# Side-chain swaps in a minibinder against a KNR4-like protein

The surface covered by the binder was made up of glycine-rich loops, parts of strands and the edges of helices, with aromatic and acidic side chains exposed among them. It belonged to a KNR4-like cell wall assembly/cell proliferation coordinating protein from Actinomycetes.

Target sequence: MVPVVSGEPGPDWGGWGREMQKLAEVFASGFERVHGFSPGEHEVELVSPEDGAEAVGGLAEIGVEGNLLAFYAELGAVTLPDLGNGIWIDDAASVAEGITAGYRPTELDGALKESVVVFATDGGGAMFAVSATSGRVYRLSLGSLAGSVYEVGDVGWSVVGEDLWTFLDRLRNDLIEAVRT

Starting 70-residue binder: SEVEEEIEELLEEFLERVERYLEQFESFAERNGDNPDPIEAVARWLLKLIRQNARYLIRQIRYAIARARQ

Backbone model:
């Protein structure tokens, strides 16, 4: 008998992905009637176990840890161009390339001083980064990029999840609300 | 008109953001000198960001036009 300490299972990343695929379909199919113009292409990519294992291996090799690995074990890119400002979660290969090539931010300096992984962007010029230390997800805007260092000012940043799962759950709720309107 | 002013403001914000991306590219290229591989990679990434911003701009213009027709 395996004891259940918390009463909750761990995050169901694949379940989130499948639910988001369905919600994105509903959102896109009703979009033109509500807004008066055609939607962009919405896609939530689920990956095979083989592709997920390779993605996790590649990211772990360059020092990425935590829930982002669990996410990429089951999910690729997430493309929601009409949700809010638009949100794009990059696939694992794109994240790894940017870190290795040195153009994707890996460090915050200024108002925040942390190692991060930038994994997503929005249409308003923001970057979304998960802290390597705390697991918090930041939305970063209005800062400046100096190599792989994102310079964080006193304004233009916020915590959008205490961890990656909370951020994704918030994104799901945002899409549910977008479908209803 | 109000819709024209709204569109002009959106265009100015977009152009300012593109200019900042071009400055980032130039800074990165200066740091990486003769190595073409990372320069090509950053160019692809910044073009992706520009496309995301352009899609946002186009949607906001379409919203403004749709509101004006109501």
């Amino acid at each position: 008998m395996v004891p259940v300490v918390s009463g909750e299972p761990g995050p169901d990343w694949g379940g989130w992905g499948r639910e988001m695929q369905k919600l994105a379909e509903v959102f896109a199919s009703g979009f033109e009637r509500v807004h008066g113009f055609s939607p962009g292409e919405h896609e939530v990519e689920l990956v095979s176990p083989e592709d997920g294992a390779e993605a996790v291996g590649g990211l772990a090799e360059i020092g990425v840890e935590g829930n982002l690995l669990a996410f990429y074990a089951e999910l690729g890119a997430v493309t929601l161009p009409d949700l809010g400002n638009g949100i794009w979660i990059d696939d694992a290969a794109s994240v790894a390339e940017g870190i290795t090539a040195g153009y994707r931010p890996t460090e915050l300096d200024g108002a925040l001083k942390e190692s991060v992984v930038v994994f997503a962007t929005d249409g308003g010029g923001a970057m979304f980064a998960v802290s390597a230390t705390s697991g918090r997800v930041y939305r970063l805007s209005l800062g400046s990029l100096a190599g792989s260092v994102y310079e964080v000012g006193d304004v233009g940043w916020s915590v959008v999840g205490e961890d990656l799962w909370t951020f994704l759950d918030r994104l799901r709720n945002d899409l549910i609300e977008a479908v209803r309107t | 008109s109000e819709v024209e002013e709204e569109i002009e403001e959106l265009l100015e914000e977009f152009l300012e953001r593109v200019e900042r991306y071009l400055e980032q590219f130039e800074s990165f290229a200066e740091r990486n000198g003769d190595n073409p591989d990372p320069i090509e990679a950053v160019a692809r990434w910044l073009l992706k960001l520009i496309r995301q911003n352009a899609r946002y701009l186009i949607r906001q213009i379409r919203y403004a036009i749709a509101r004006a027709r109501q």

The binder's second helix made most of the contacts, with some help from the first. All structures were computed, and the effect of each swap was inferred from those models rather than measured. Every swap was made in the binder, and each design was compared with the template, the best sequence up to that point.

## 1. W45Y

Binder W45, in the second helix, lay against target Y103 and M127. Once W45Y was in the sequence, predicted affinity was higher, and this design became the template. Tyrosine kept the Y103 contact but no longer reached M127. The smaller ring may have fitted better, although the contacts did not explain the gain.

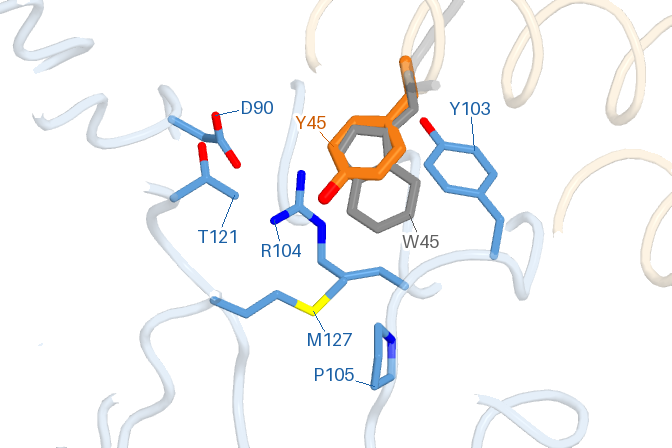
W45Y near target Y103 and M127, with the old side chain in gray, the new one in orange and target residues in blue. The close-ups each come from a single predicted structure, whose polar contacts are dashed; the text counts only contacts that most of the models share.

## 2. R44Q and Y45F

Binder R44 formed a salt bridge with target E97, and Y45 rested on target Y103. The modelled consequence of R44Q with Y45F was weakened binding. Glutamine found no steady partner, while phenylalanine touched target Y103 and M127. Losing the charge pair was a plausible cost, but could not be separated from the ring change.

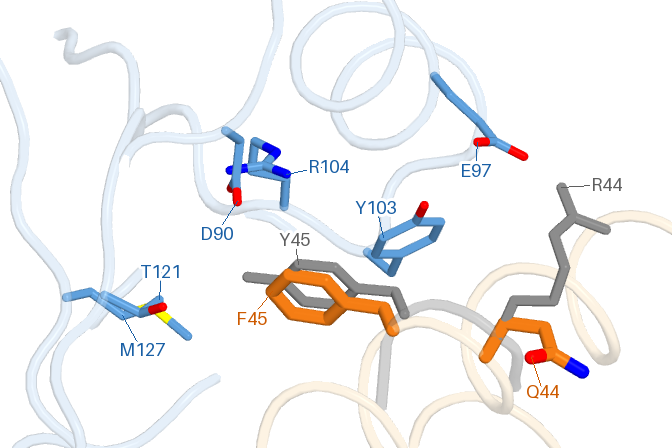
R44Q and Y45F near target E97, Y103 and M127.

## 3. R20M and Y45F

Binder R20, in the first helix, had no stable target contact, while Y45 met target Y103. Relative to the template, the pair was predicted to bind worse. Methionine also stayed off the target, phenylalanine again reached M127, and binder F28 lost target G102. Suspicion fell on Y45F, which was shared with design 2.

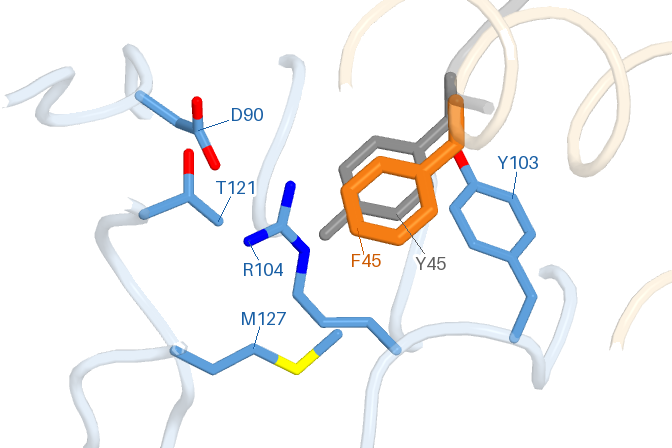
Y45F near target Y103 and M127.

## 4. A41L and N53H

In the second helix, A41 sat against target E97 and Y103, and N53 grazed the target's G123–G125 loop. In the presence of both swaps, modelled binding appeared diminished. Histidine hydrogen-bonded to the G123 backbone and touched G124. Leucine, however, lost Y103, and the salt bridge from binder R44 to E97 disappeared. Crowding at position 41 was a possible cause, though neither swap was tested alone.

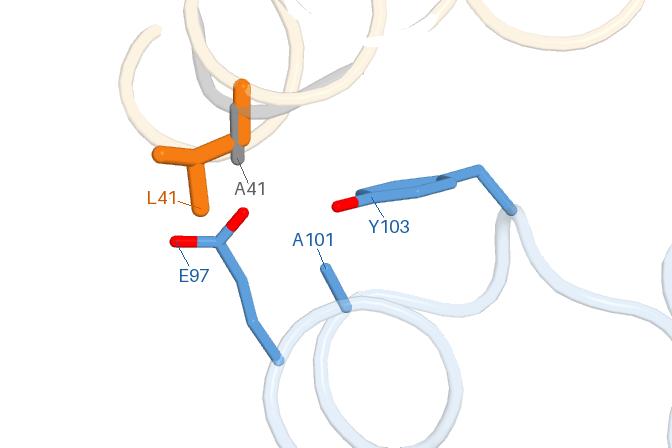
A41L near target E97, A101 and Y103.

## 5. Y45I

The ring of binder Y45 lay on target Y103. The predicted bottom line on Y45I was much poorer binding. Isoleucine still touched Y103, but the first helix lost contacts: Q24 left target L145, and F28 left target G102 and Y103. A short, branched side chain seemed unable to replace a flat ring in supporting this region.

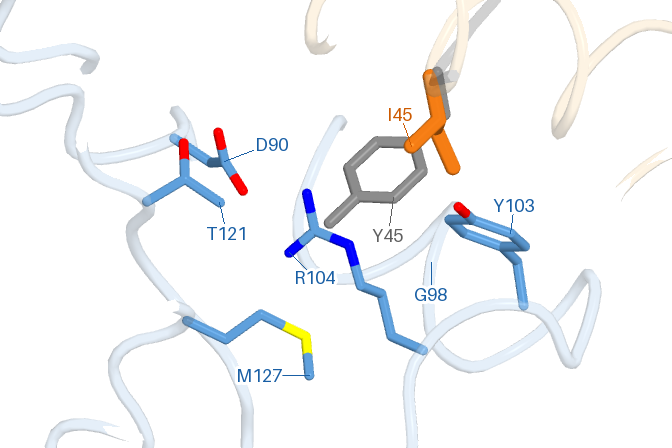
Y45I near target Y103, R104 and M127.

## 6. Y45F

This swap removed only the hydroxyl of binder Y45, the partner of target Y103. Engineered into the template, it loosened predicted binding. Phenylalanine retained Y103, and binder R55 and Y63 even gained polar contacts with target D82 and H35, respectively. The hydroxyl evidently mattered, although no hydrogen bond explained why. This swap alone could have accounted for the declines in designs 2 and 3.

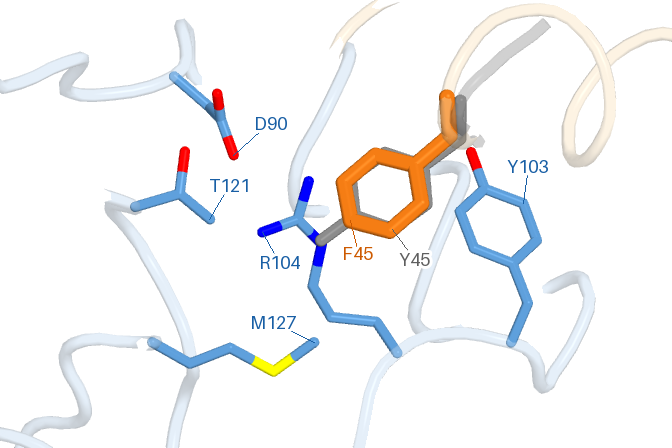
Y45F near target D90, Y103 and R104.

## 7. K48N

Binder K48, midway along the second helix, formed a salt bridge with target D90. With K48N in the sequence, computed affinity was essentially unchanged, and the template was retained. Asparagine made no lasting contact, suggesting that the bridge had contributed little, as is common when water competes for the charges.

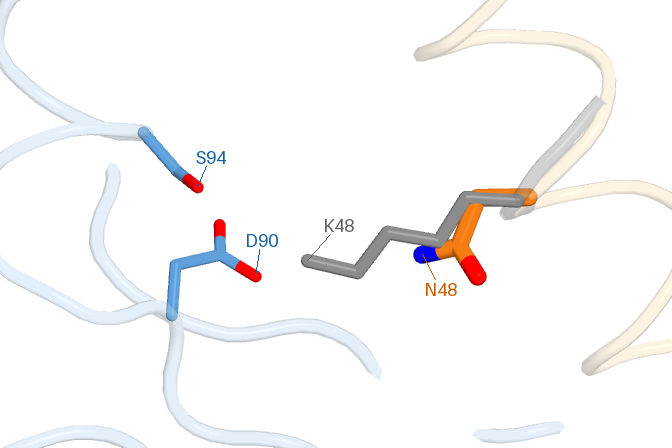
K48N near target D90 and S94.

## 8. Y45R

Arginine replaced binder Y45, the aromatic neighbour of target Y103. The predicted consequence was greatly weakened binding. R45 touched Y103 and formed a salt bridge with target D90, but also came close to the positive target R104. Repulsion and loss of the ring probably outweighed the new bridge.

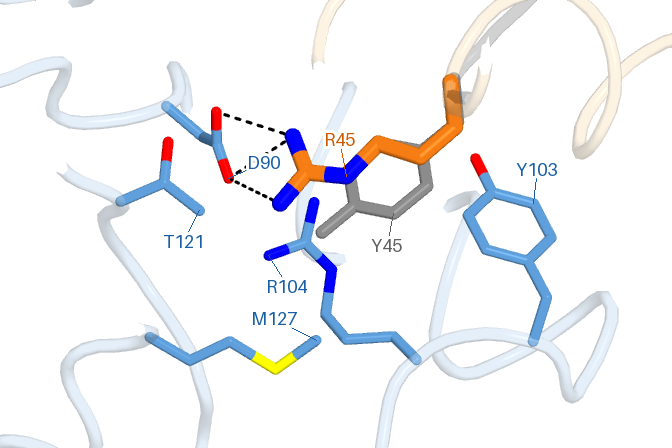
Y45R near target D90, Y103 and R104.

## 9. P38N

Binder P38, near the start of the second helix, only brushed target A101. Relative to the template, P38N was predicted to bind better, and it was carried forward. Asparagine settled against A101, and binder R55 gained a salt bridge with target D82. That bridge had also appeared in poorer designs, so closer packing or a less constrained backbone was the likelier reason.

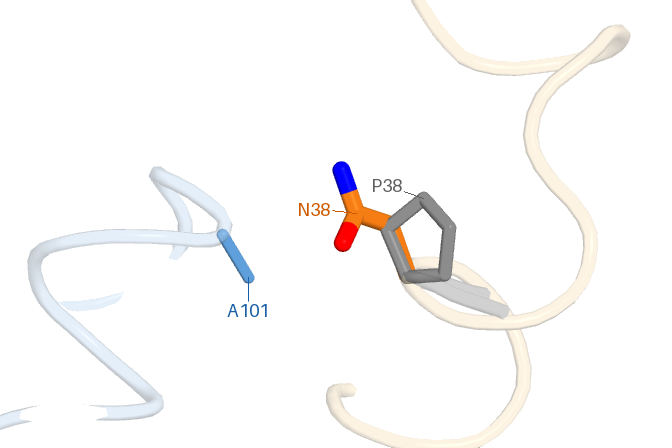
P38N near target A101.

## 10. Y21H

Binder Y21, in the first helix, made glancing contact with target G125. In the presence of Y21H, modelled binding appeared unaffected, and the swap was not kept. Histidine had no steady partner. Binder R17 and N53 gained hydrogen bonds to the target's G124 and G123 backbone, while R55 traded its D82 bridge for contact with target P81. The tyrosine seemed dispensable.

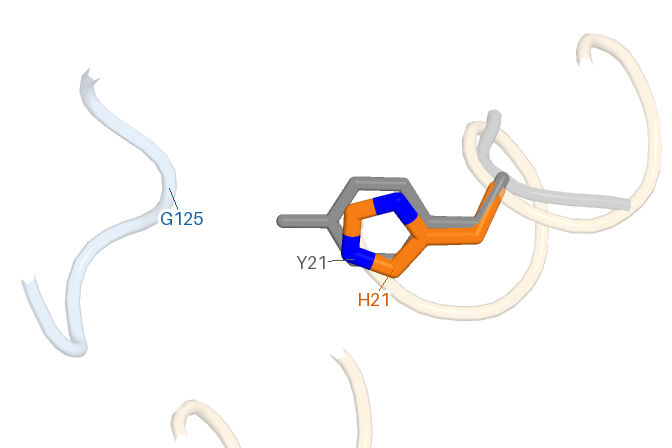
Y21H near target G125.

## 11. R17I, Y21R, V42L and A66R

In the first helix, R17 lay on target G124 and Y21 skimmed G125. In the second, V42 met target Y103 and A66 grazed H35. The computed bottom line on these swaps was improved binding, and all four entered the template.

R66 lay against target H35 and hydrogen-bonded to the backbone of V34 and H35, whose carbonyls would suit an arginine. L42 kept Y103, while I17 and R21 touched the glycine loop only lightly. Binder Y45 gained contact with target R104, and N53 bonded to the G123 backbone. No single swap could be credited.

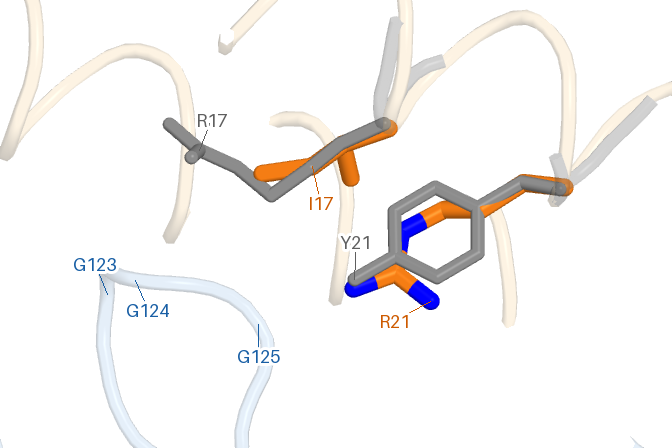
R17I and Y21R near target G123, G124 and G125.

## 12. R21L, A41E, R55A and Y56E

Binder R21 brushed target G125, A41 met E97 and Y103, R55 paired with D82, and Y56 covered N85 and G123. Engineered into the template together, the swaps loosened predicted binding. L21 and A55 had no steady contacts, E56 kept tyrosine's partners, and E41 placed a negative charge beside target E97. Binder R59 also lost its hydrogen bond to the target P81 backbone. Adding acids against an acidic surface may have been costly, but the individual effects were unresolved.

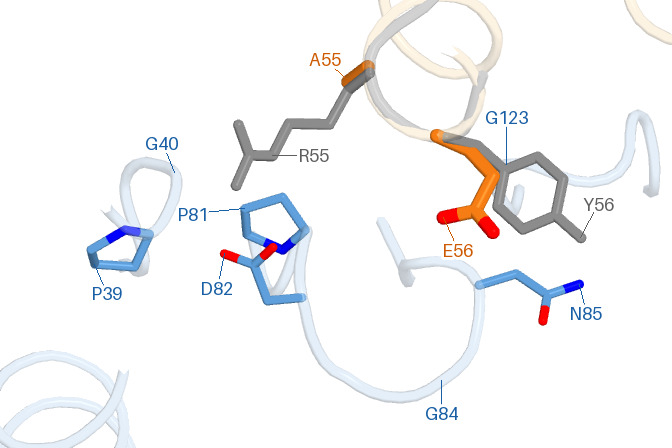
R55A and Y56E near target P81, D82, N85 and G123.

## 13. F28G

Binder F28, in the first helix, rested on target A101 and Y103. Once F28G was in the sequence, predicted affinity was lower. Glycine lost both contacts, and new ones from binder R31 to target G102 and G147 apparently did not compensate. Glycine may also have destabilised the helix.

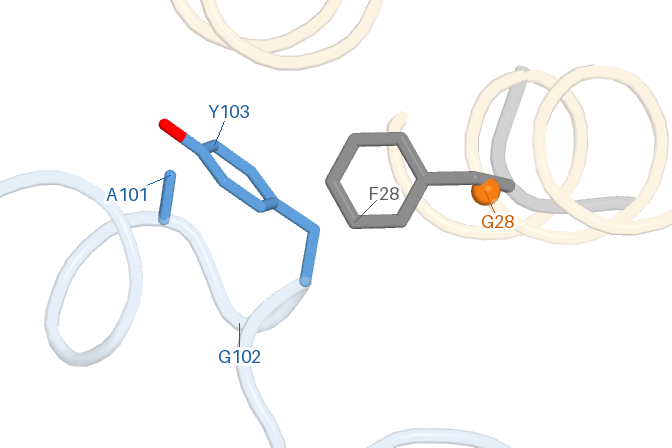
F28G near target A101, G102 and Y103.

## 14. Q24R and Y63L

Binder Q24 touched target L145, while Y63 hydrogen-bonded to target H35 and lay on F37. The modelled consequence of the pair was preserved binding, and the template stayed. Arginine kept L145 and added a hydrogen bond to the target Y103 backbone, whereas leucine kept F37 but lost H35. The effects may have cancelled, or both may have been small.

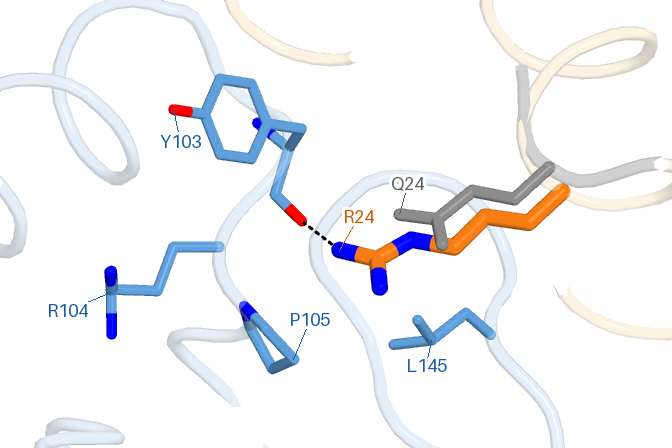
Q24R near target Y103 and L145.

## 15. R55Q and Q60M

In the second helix, R55 formed a salt bridge with target D82, and Q60 had no regular partner. Relative to the template, this design was predicted to bind better, and both swaps were kept. Q55 only skimmed target G40, P81 and W88, and M60 made no steady contact, so the contacts left the gain unexplained. The bridge was apparently expendable, perhaps because binder R59 already engaged D82.

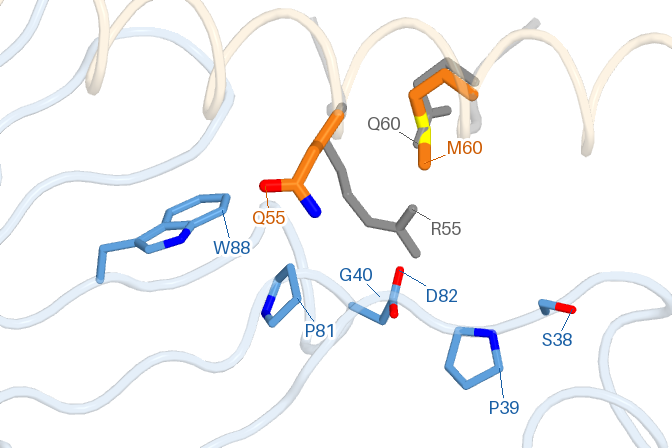
R55Q and Q60M with target G40, P81, D82 and W88.

## 16. R66I

Binder R66, near the end of the second helix, lay on target H35 and bonded to the V34 and H35 backbone. In the presence of R66I, computed binding appeared unaffected, and arginine was retained. Isoleucine rested on target F37 instead, suggesting that nonpolar contact could stand in for those hydrogen bonds.

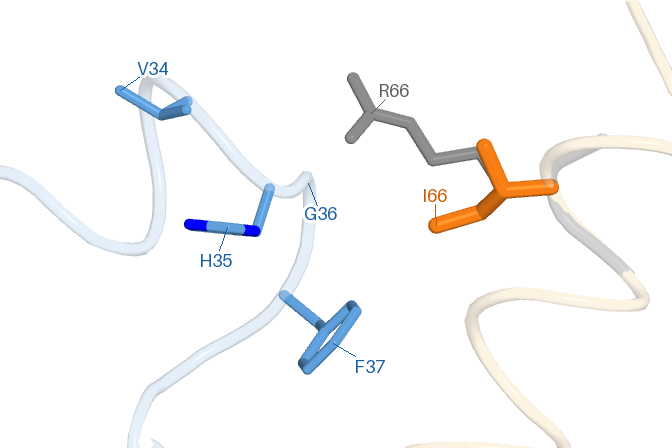
R66I near target V34, H35 and F37.

## The final binder and the target's preferences

Design 15 was the best overall, carrying R17I, Y21R, P38N, V42L, W45Y, R55Q, Q60M and A66R. Its interface was modelled with confidence, and its predicted binding was far better than that of the starting binder.

Final sequence: SEVEEEIEELLEEFLEIVERRLEQFESFAERNGDNPDNIEALARYLLKLIRQNAQYLIRMIRYAIRRARQ

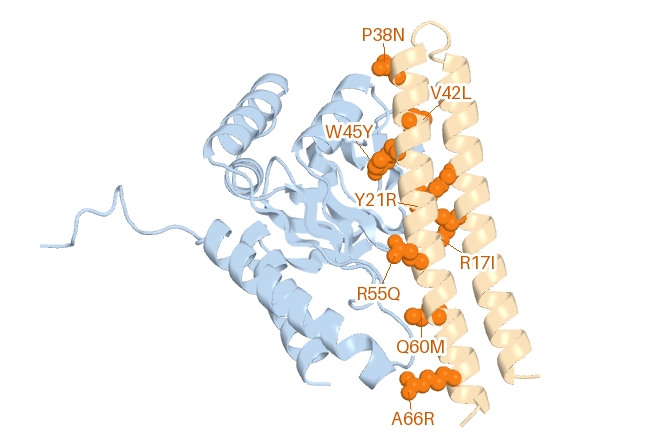
The final complex, with the target in pale blue, the binder in pale orange and side chains that differ from the start as orange spheres.

The predictions favored enclosing target Y103 with binder F28, A41, L42 and Y45. Position 45 was best served by tyrosine, with tryptophan and phenylalanine poorer and isoleucine and arginine far poorer. Phenylalanine was preferred to glycine at 28, and asparagine to proline at 38. A small residue at 41 and arginine at 44, facing target E97, were supported only by combined swaps.

Further along, binder L49 and Q52 met target T121, Q52 also touched W88, Y56 covered N85 and G123, and R59 engaged D82 and the nearby backbone. These persisted without being tested individually. Beside target H35 and F37, binder position 66 accepted either arginine or isoleucine.

The models gave little reason to maximise salt bridges, since those from binder positions 48 and 55 could be given up. They argued against stripping the aromatic rings at 28 and 45 and, more tentatively, against placing a positive charge beside target R104 or a negative one beside target E97.